# A nanobody against a DUF6968 protein

The target is a DUF6968 domain-containing protein from Acetobacteraceae. Its site combines two helical stretches with neighbouring strands, and the binder is a 121-residue nanobody. All structures here are predicted, and every binding outcome is computed from them rather than measured.

Target sequence: MDERADDVFATRTLEVDGVPCFHLRVFKPMPEDDGAYWRCRYVIEGPLTRHSGSQCGIDGMQALLHAIYILGVEAELSEENLTGRLSWDGQSKHFGFPPGDADPGRAEVIRLAQQSQSK

Starting nanobody: QVQLVETGGGSVQAGDSLTLSCAASERIAFIYAIGWYRQVPGKEREPVAALFISSDRTNYADSVEGRFTISRDNAKNTMYLRMSSLKPEDTAVYYCAAISFGFGFSLYIYWGQGTQVTVSS

Co-folded model of the target and the binder:
């Protein structure tokens, strides 16, 4: 993943068994297709969870908000969290991201993520 | 609102291959996750394959691992399920699904109408 330091917009670090080693980063939203839409990249780096992605929005604000929401979802579905090891400032019910509604789409993302893994 | 239309179902023999297609009404790049599900009468709909568009990662149910492959073609706004080494136990109605943002920060799931796959022994 090509990361530039001047592109990082915000970070959060969560604890795994009390050790601050689960890193979340969101990058500056960037326009695509001559501004027709925007993309916001993100990275997750923890002991058991390492991947990056992006989310689109109609403008930079929406792309950023979607990426932040997805970071919260991805932390929730991480192996670190599913095994009860993840916390933020000592709390394990809320990692400081916008709370997701208990809706069918969010629950379904969790079901899809928890089926047998590809490595 | 995402609309999905599946095609490619049919009747085949055990050991055969079949590819399902799912055309989406919106750009696939805007979708968070794409899934294929299947349902046998009298049972709940179960996921079989997932593609998390945002991170380009895939997951598969144990029962199909190594036999099924989920993929996409962004230019055609179409996702695929390539099914190989089909077994009679794979007989079901197959649904594609898209998980995408709705109003606010809610994630919604949008379903296709389903396509029948029948595998004879």
């Amino acid at each position: 993943m090509d990361e530039r330091a001047d592109d990082v917009f915000a970070t959060r670090t969560l604890e795994v068994d009390g050790v601050p080693c689960f890193h979340l980063r969101v990058f500056k939203p960037m326009p695509e297709d001559d501004g027709a839409y925007w993309r916001c990249r993100y990275v997750i780096e923890g002991p058991l969870t390492r991947h990056s992605g992006s989310q689109c929005g109609i403008d930079g604000m929406q792309a950023l908000l979607h990426a932040i929401y997805i970071l919260g979802v991805e932390a929730e579905l991480s192996e670190e969290n599913l095994t009860g090891r993840l916390s933020w400032d000592g709390q394990s019910k809320h990692f400081g991201f916008p709370p997701g509604d208990a809706d069918p789409g969010r629950a379904e993302v969790i079901r899809l993520a928890q089926q047998s893994q590809s490595k | 609102q995402v609309q999905l239309v599946e095609t490619g179902g049919g009747s085949v023999q055990a050991g055969d291959s079949l590819t399902l297609s799912c055309a989406a009404s919106e750009r696939i790049a805007f979708i968070y996750a794409i899934g294929w599900y299947r349902q046998v009468p009298g049972k709940e709909r179960e996921p079989v394959a997932a593609l998390f568009i945002s991170s380009d990662r895939t997951n598969y149910a144990d029962s199909v691992e190594g036999r099924f492959t989920i993929s996409r073609d962004n230019a055609k706004n179409t996702m695929y399920l390539r099914m190989s080494s089909l077994k009679p136990e794979d007989t079901a109605v197959y649904y594609c699904a898209a998980i995408s943002f709705g109003f606010g920060f809610s994630l919604y799931i949008y379903w296709g109408q389903g396509t029948q796959v029948t595998v004879s022994s």

Numbering runs sequentially along each chain, not by an antibody scheme. Each variant is compared with the parent sequence, the best design up to that point.

## A29L + G104P

With A29L + G104P in place, the binder is predicted to outbind the parent sequence. Neither residue does much directly: L29 in CDR1 has no steady contact, and P104 in CDR3 only grazes target Q62. Nearby, binder F30 gains packing on target I58 and H66, and binder I31 gains a backbone hydrogen bond to Q55, suggesting a better-seated CDR1. Both mutations carry forward.

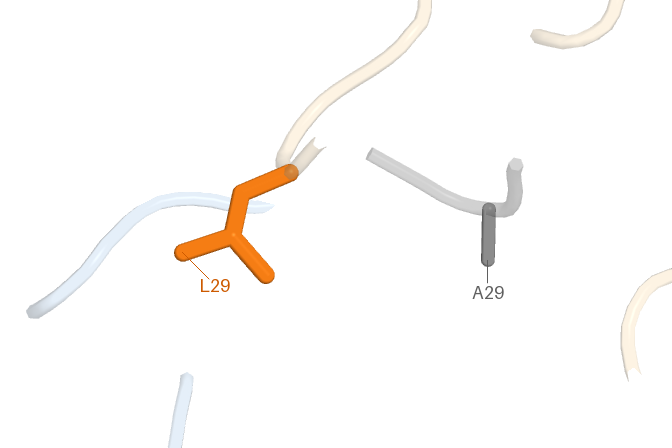
A29L, with the old binder laid onto the new pose: old side chain gray, new one orange, and no target residue (otherwise blue) close enough to draw. Each close-up shows one of several predicted models, with close polar atoms joined by dashes; some don't hold up in repeat predictions, and the text doesn't count them.

## Y32L + F101Y

When Y32L + F101Y is included, predicted binding falls far below the parent's. In the parent, Y32 in CDR1 packs on target I70 and V109 and hydrogen-bonds to E74, while F101 in CDR3 lies against Q55, H66, Y69 and I70. The variant cannot be placed reliably, so neither the lost ring nor the added hydroxyl can be singled out.

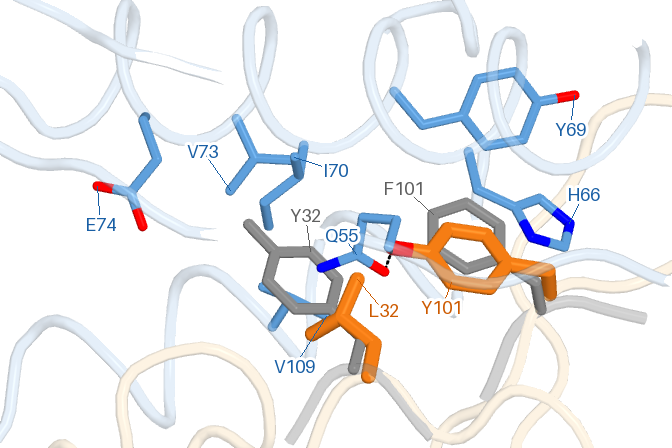
Y32L + F101Y, with target residues including H66, Y69, I70 and E74.

## G35M + F101S

Versus the parent sequence, G35M + F101S is predicted to bind worse. Position 35 in CDR1 only brushes target L112, with either residue. Binder S101 hydrogen-bonds to Q55 and still touches H66, but no longer covers Y69 and I70, probably a poor trade on this greasy helix face.

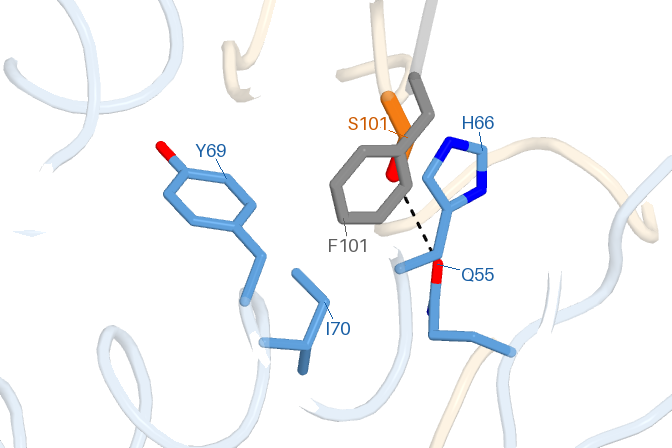
F101S, with target Q55, H66, Y69 and I70.

## F101Q + S106G

For F101Q + S106G, predicted affinity drops sharply. Binder Q101 hydrogen-bonds to target Q55 and the H66 backbone but loses Y69, and binder F30 lets go of G57, I58 and H66. Position 106 in CDR3 stays peripheral, though glycine may loosen the loop. Again, polar contacts seem not to replace the phenyl ring.

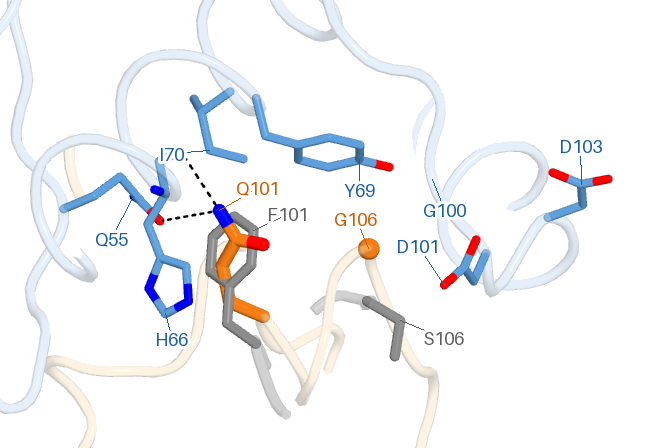
F101Q + S106G, with target residues including Q55, H66, Y69 and D103.

## F30G + I31T

With F30G + I31T in CDR1, the modelled binder falls far short of the parent. F30 packs across target C56, G57, I58 and H66, a surface glycine cannot cover. T31 lacks the backbone bond to Q55, and binder S54 loses its backbone pairing with target S54. The hold on this strand appears to loosen broadly.

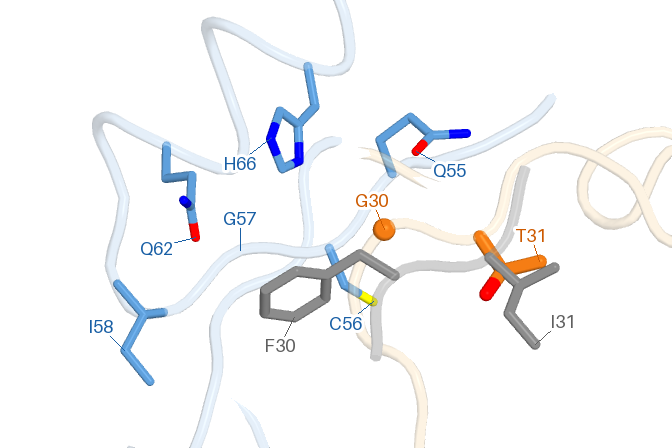
F30G + I31T, with target residues including Q55, C56, I58 and H66.

## Y108K + I109P

With Y108K + I109P included, the binder is expected to outbind the parent sequence. Both sit late in CDR3. Position 108 merely skims target G105 before and after, while P109 packs on target P104 and G105 instead of isoleucine's E108. Proline may fit the start of this helix and stiffen the loop, though its contribution is not isolated. Both mutations carry forward.

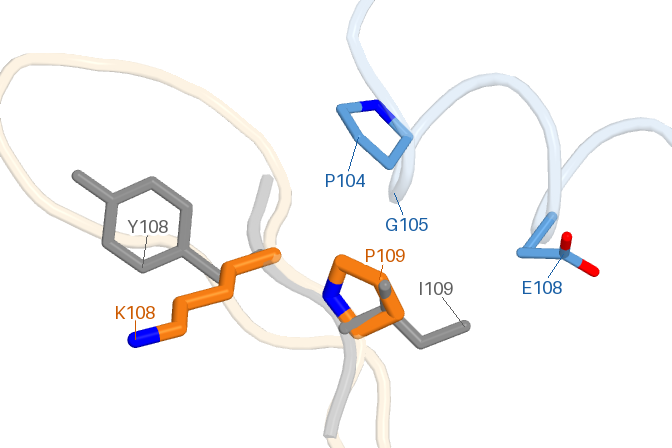
Y108K + I109P, with target P104, G105 and E108.

## S54G + P109R

Versus the parent sequence, S54G + P109R binds far worse in the prediction. G54 in CDR2 keeps its backbone pairing with target S54 but loses serine's contacts with Y42 and Q55. Binder R109 gives up P104 and G105 for a salt bridge with E108, which also brings it near the like-charged target R111.

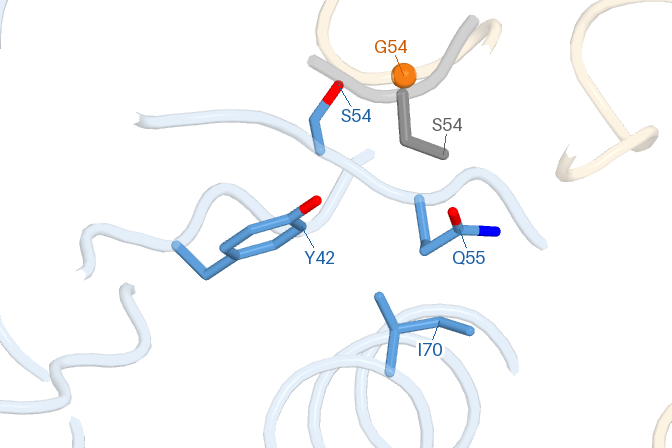
S54G, with target Y42, S54, Q55 and I70.

## I31V + S54G

For I31V + S54G, predicted affinity is about unchanged, and the parent stays. Binder V31 retains the backbone bond to target Q55, and G54 retains the pairing with target S54. The serine side chain therefore looks dispensable, which points to P109R as the likely problem in the previous variant.

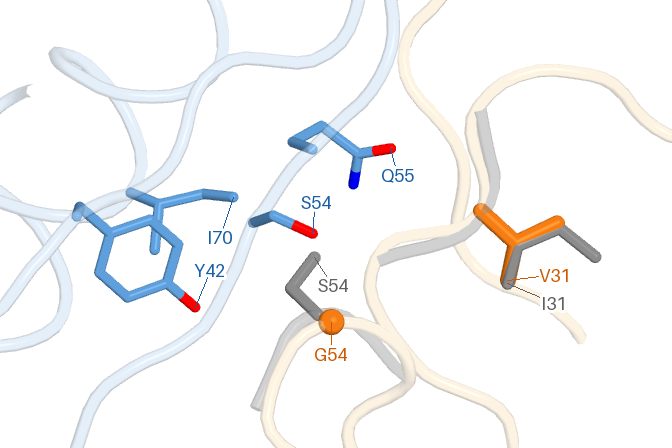
I31V + S54G, with target Y42, S54, Q55 and I70.

## R57T + N59L

With R57T + N59L in CDR2, the binder is predicted to underperform the parent badly. R57 packs on target H51 and forms a salt bridge with E74; the short threonine makes no steady contact. N59 hydrogen-bonds to the A113 backbone, which a leucine side chain cannot do. L59 simply rests on A113, and the backbone bond to Q115 also goes.

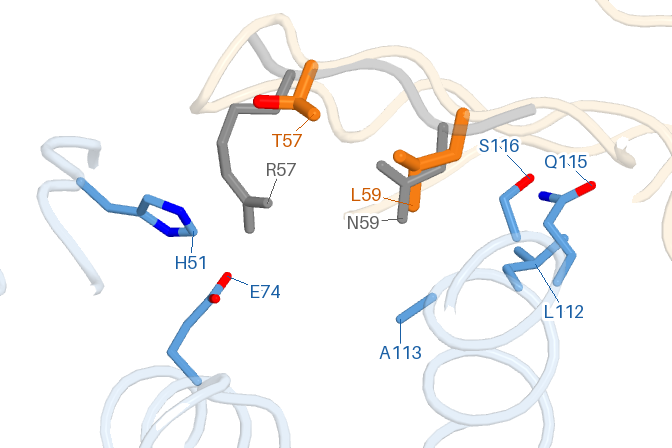
R57T + N59L, with target residues including H51, E74, A113 and Q115.

## L29Y + F30S

When L29Y + F30S is included, computed binding weakens. Binder Y29 now reaches target Y37 and C56, while S30 swaps packing on C56, G57 and H66 for a hydrogen bond to the C56 backbone. The strand bonds from binder positions 31 and 54 also disappear. A ring at 29 apparently does not substitute for one at 30.

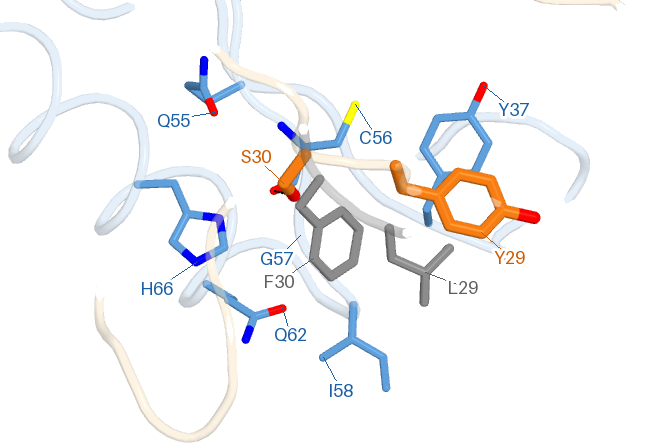
L29Y + F30S, with target residues including Y37, C56, G57 and H66.

## F52N + S54F

Versus the parent sequence, F52N + S54F is predicted to bind much more weakly. F52 in CDR2 covers the hydrophobic target pair L112 and A113, whereas asparagine only grazes E74. Binder F54 packs on target S54 but loses the backbone pairing that even glycine keeps. Either change could be responsible.

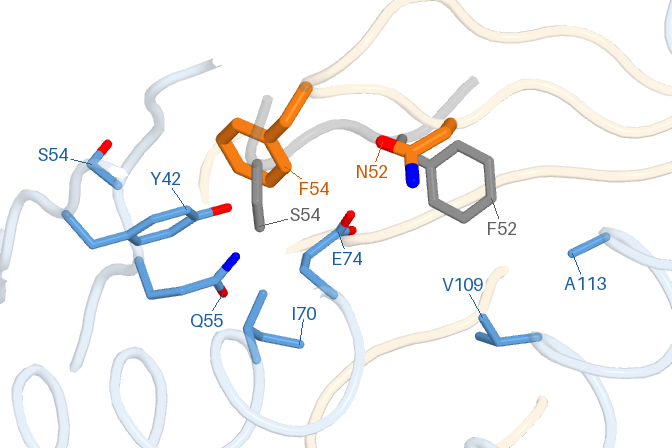
F52N + S54F, with target residues including Y42, S54, E74 and A113.

## S54H + G102E

For S54H + G102E, predicted affinity improves. Binder H54 preserves the pairing with target S54, hydrogen-bonds to Y42, and packs on Y42 and I70. A ring that can also hydrogen-bond plausibly suits this partly polar spot. Position 102 in CDR3 has no steady contact before or after, but an indirect effect remains possible. Both mutations carry forward.

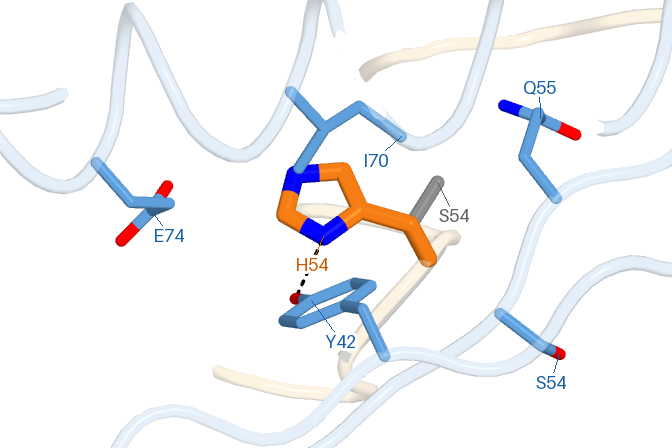
S54H, with target Y42, S54, Q55, I70 and E74.

## G35N + S106E

With G35N + S106E in place, the modelled binder lags far behind the parent. Binder N35 presses a polar amide against target L112, which glycine only brushes. E106 puts a negative charge near target D103, where serine is neutral. Crowding and repulsion are both plausible causes.

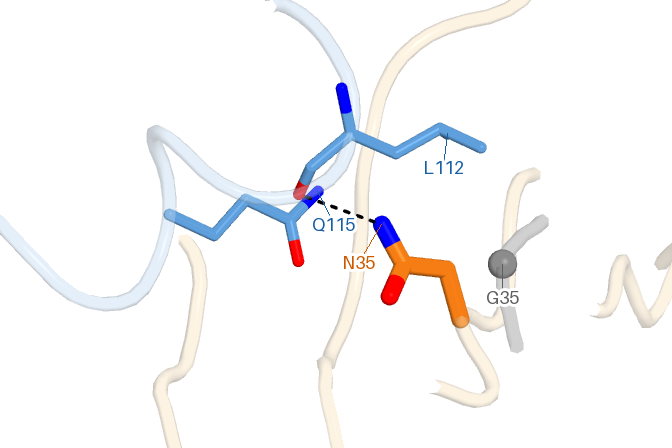
G35N, with target L112 and Q115.

## R57N + N59L

With R57N + N59L included, expected binding is far weaker than the parent's. Binder N57 loses arginine's hold on target H51 and E74. L59 packs on A113 and S116 but forfeits hydrogen bonds to L112, A113 and Q115. This echoes R57T + N59L, though the shared leucine leaves the two positions unseparated.

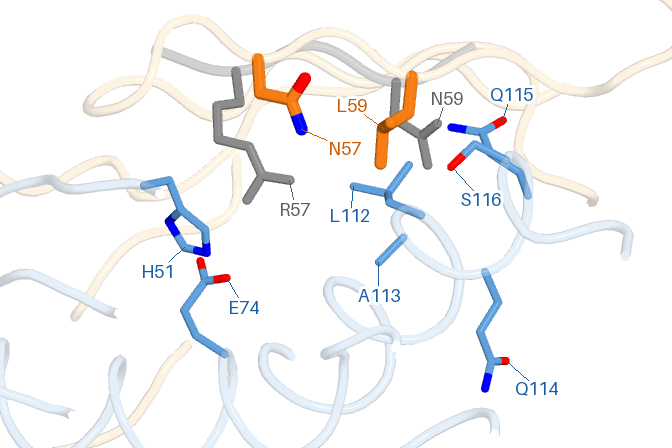
R57N + N59L, with target residues including H51, E74, L112, A113 and Q115.

## H54L + I99Y

Versus the parent sequence, H54L + I99Y is predicted to bind far worse. Leucine cannot make histidine's hydrogen bond to target Y42, and tyrosine may be too bulky where I99 in CDR3 fits against G105, E108 and V109. No reliable pose emerges, so both ideas remain conjecture.

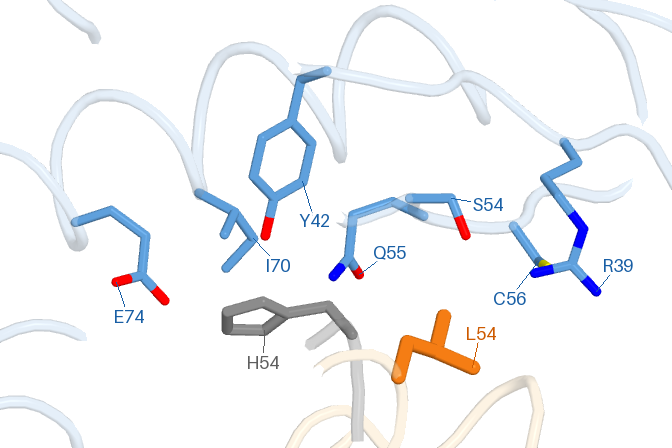
H54L, with target residues including Y42, S54 and I70.

## Y32M + F52Y

For Y32M + F52Y, computed affinity declines. Binder M32 keeps target I70, V73 and V109 but loses Y69. Y52 hydrogen-bonds to the V109 and A113 backbone but leaves L112. Framework A49 and A61 lose their backbone bonds to target Q115, hinting that the end of this helix sits less well.

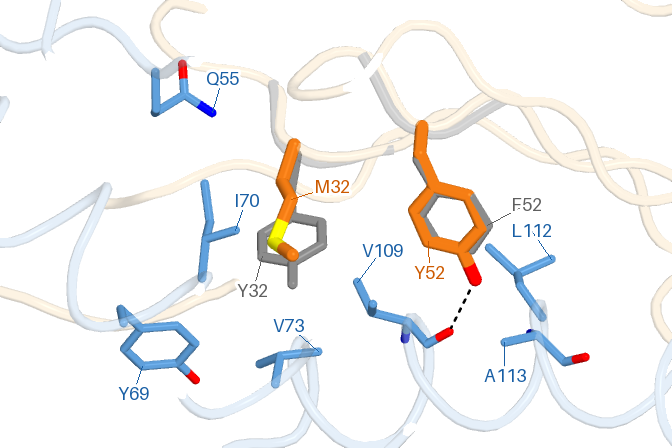
Y32M + F52Y, with target residues including Y69, I70, V109, L112 and A113.

## F52Y + L107F

With F52Y + L107F in place, the binder is predicted to underperform the parent by a wide margin. Binder Y52 hydrogen-bonds to the target's L112 and A113 backbone but stops packing on A113. F107 in CDR3 touches more than leucine does, adding V73, R106 and V109, yet loses the backbone pairing with G105. The larger ring may push the loop out of position.

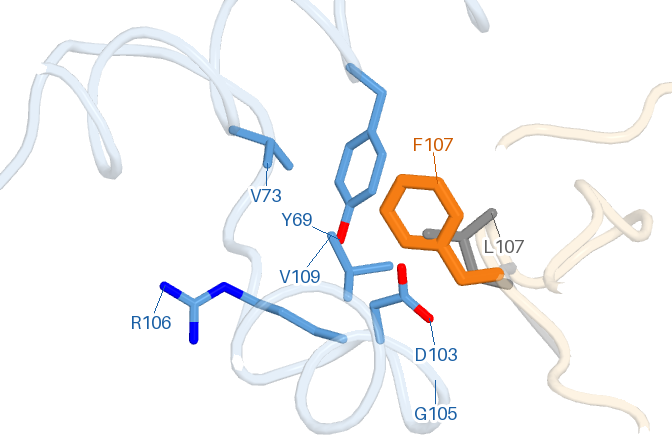
L107F, with target Y69, V73, D103, G105, R106 and V109.

## The final design

The best design carries A29L + S54H + G102E + G104P + Y108K + I109P. It is predicted to bind far better than the starting nanobody, with a confidently modelled interface.

Final sequence: QVQLVETGGGSVQAGDSLTLSCAASERILFIYAIGWYRQVPGKEREPVAALFIHSDRTNYADSVEGRFTISRDNAKNTMYLRMSSLKPEDTAVYYCAAISFEFPFSLKPYWGQGTQVTVSS

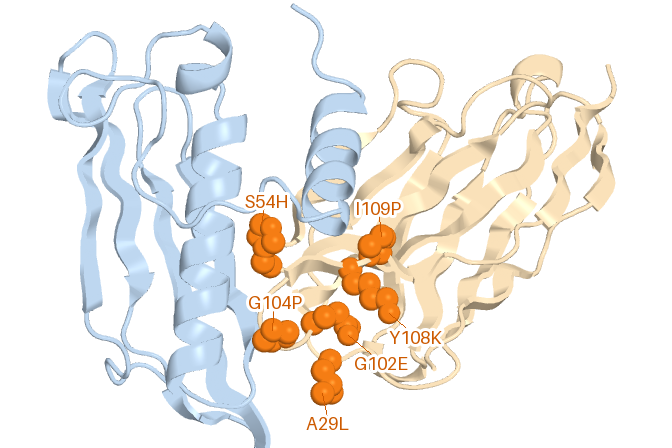
The final complex, target pale blue and binder pale orange, with side chains that differ from the start as orange spheres.

## What this target wants

The predictions favor hydrophobic cover on the helices. Binder F30, Y32, F101 and F105 spread over the face bearing target L65, H66, Y69 and I70. Binder F52 covers L112 and A113, while I99, L107 and P109 fit around target G105. Phenylalanine is favored at 30, 52 and 101, and moderate bulk at 99 and 107.

They also favor specific polar anchors: binder R57 reaching target H51 and E74, N59 bonding to the backbone around A113, and framework Y37 bonding to E108. Backbone bonds from binder positions 31, 54 and 107 to target Q55, S54 and G105 appear worth preserving. Position 54 does well with histidine and tolerates serine or glycine.

The predictions argue against trading aromatic packing for hydrogen bonds, enlarging G35, or placing glutamate at 106 near target D103 or arginine at 109 near target R111. Because the mutations come in pairs, these preferences remain inferences about individual positions.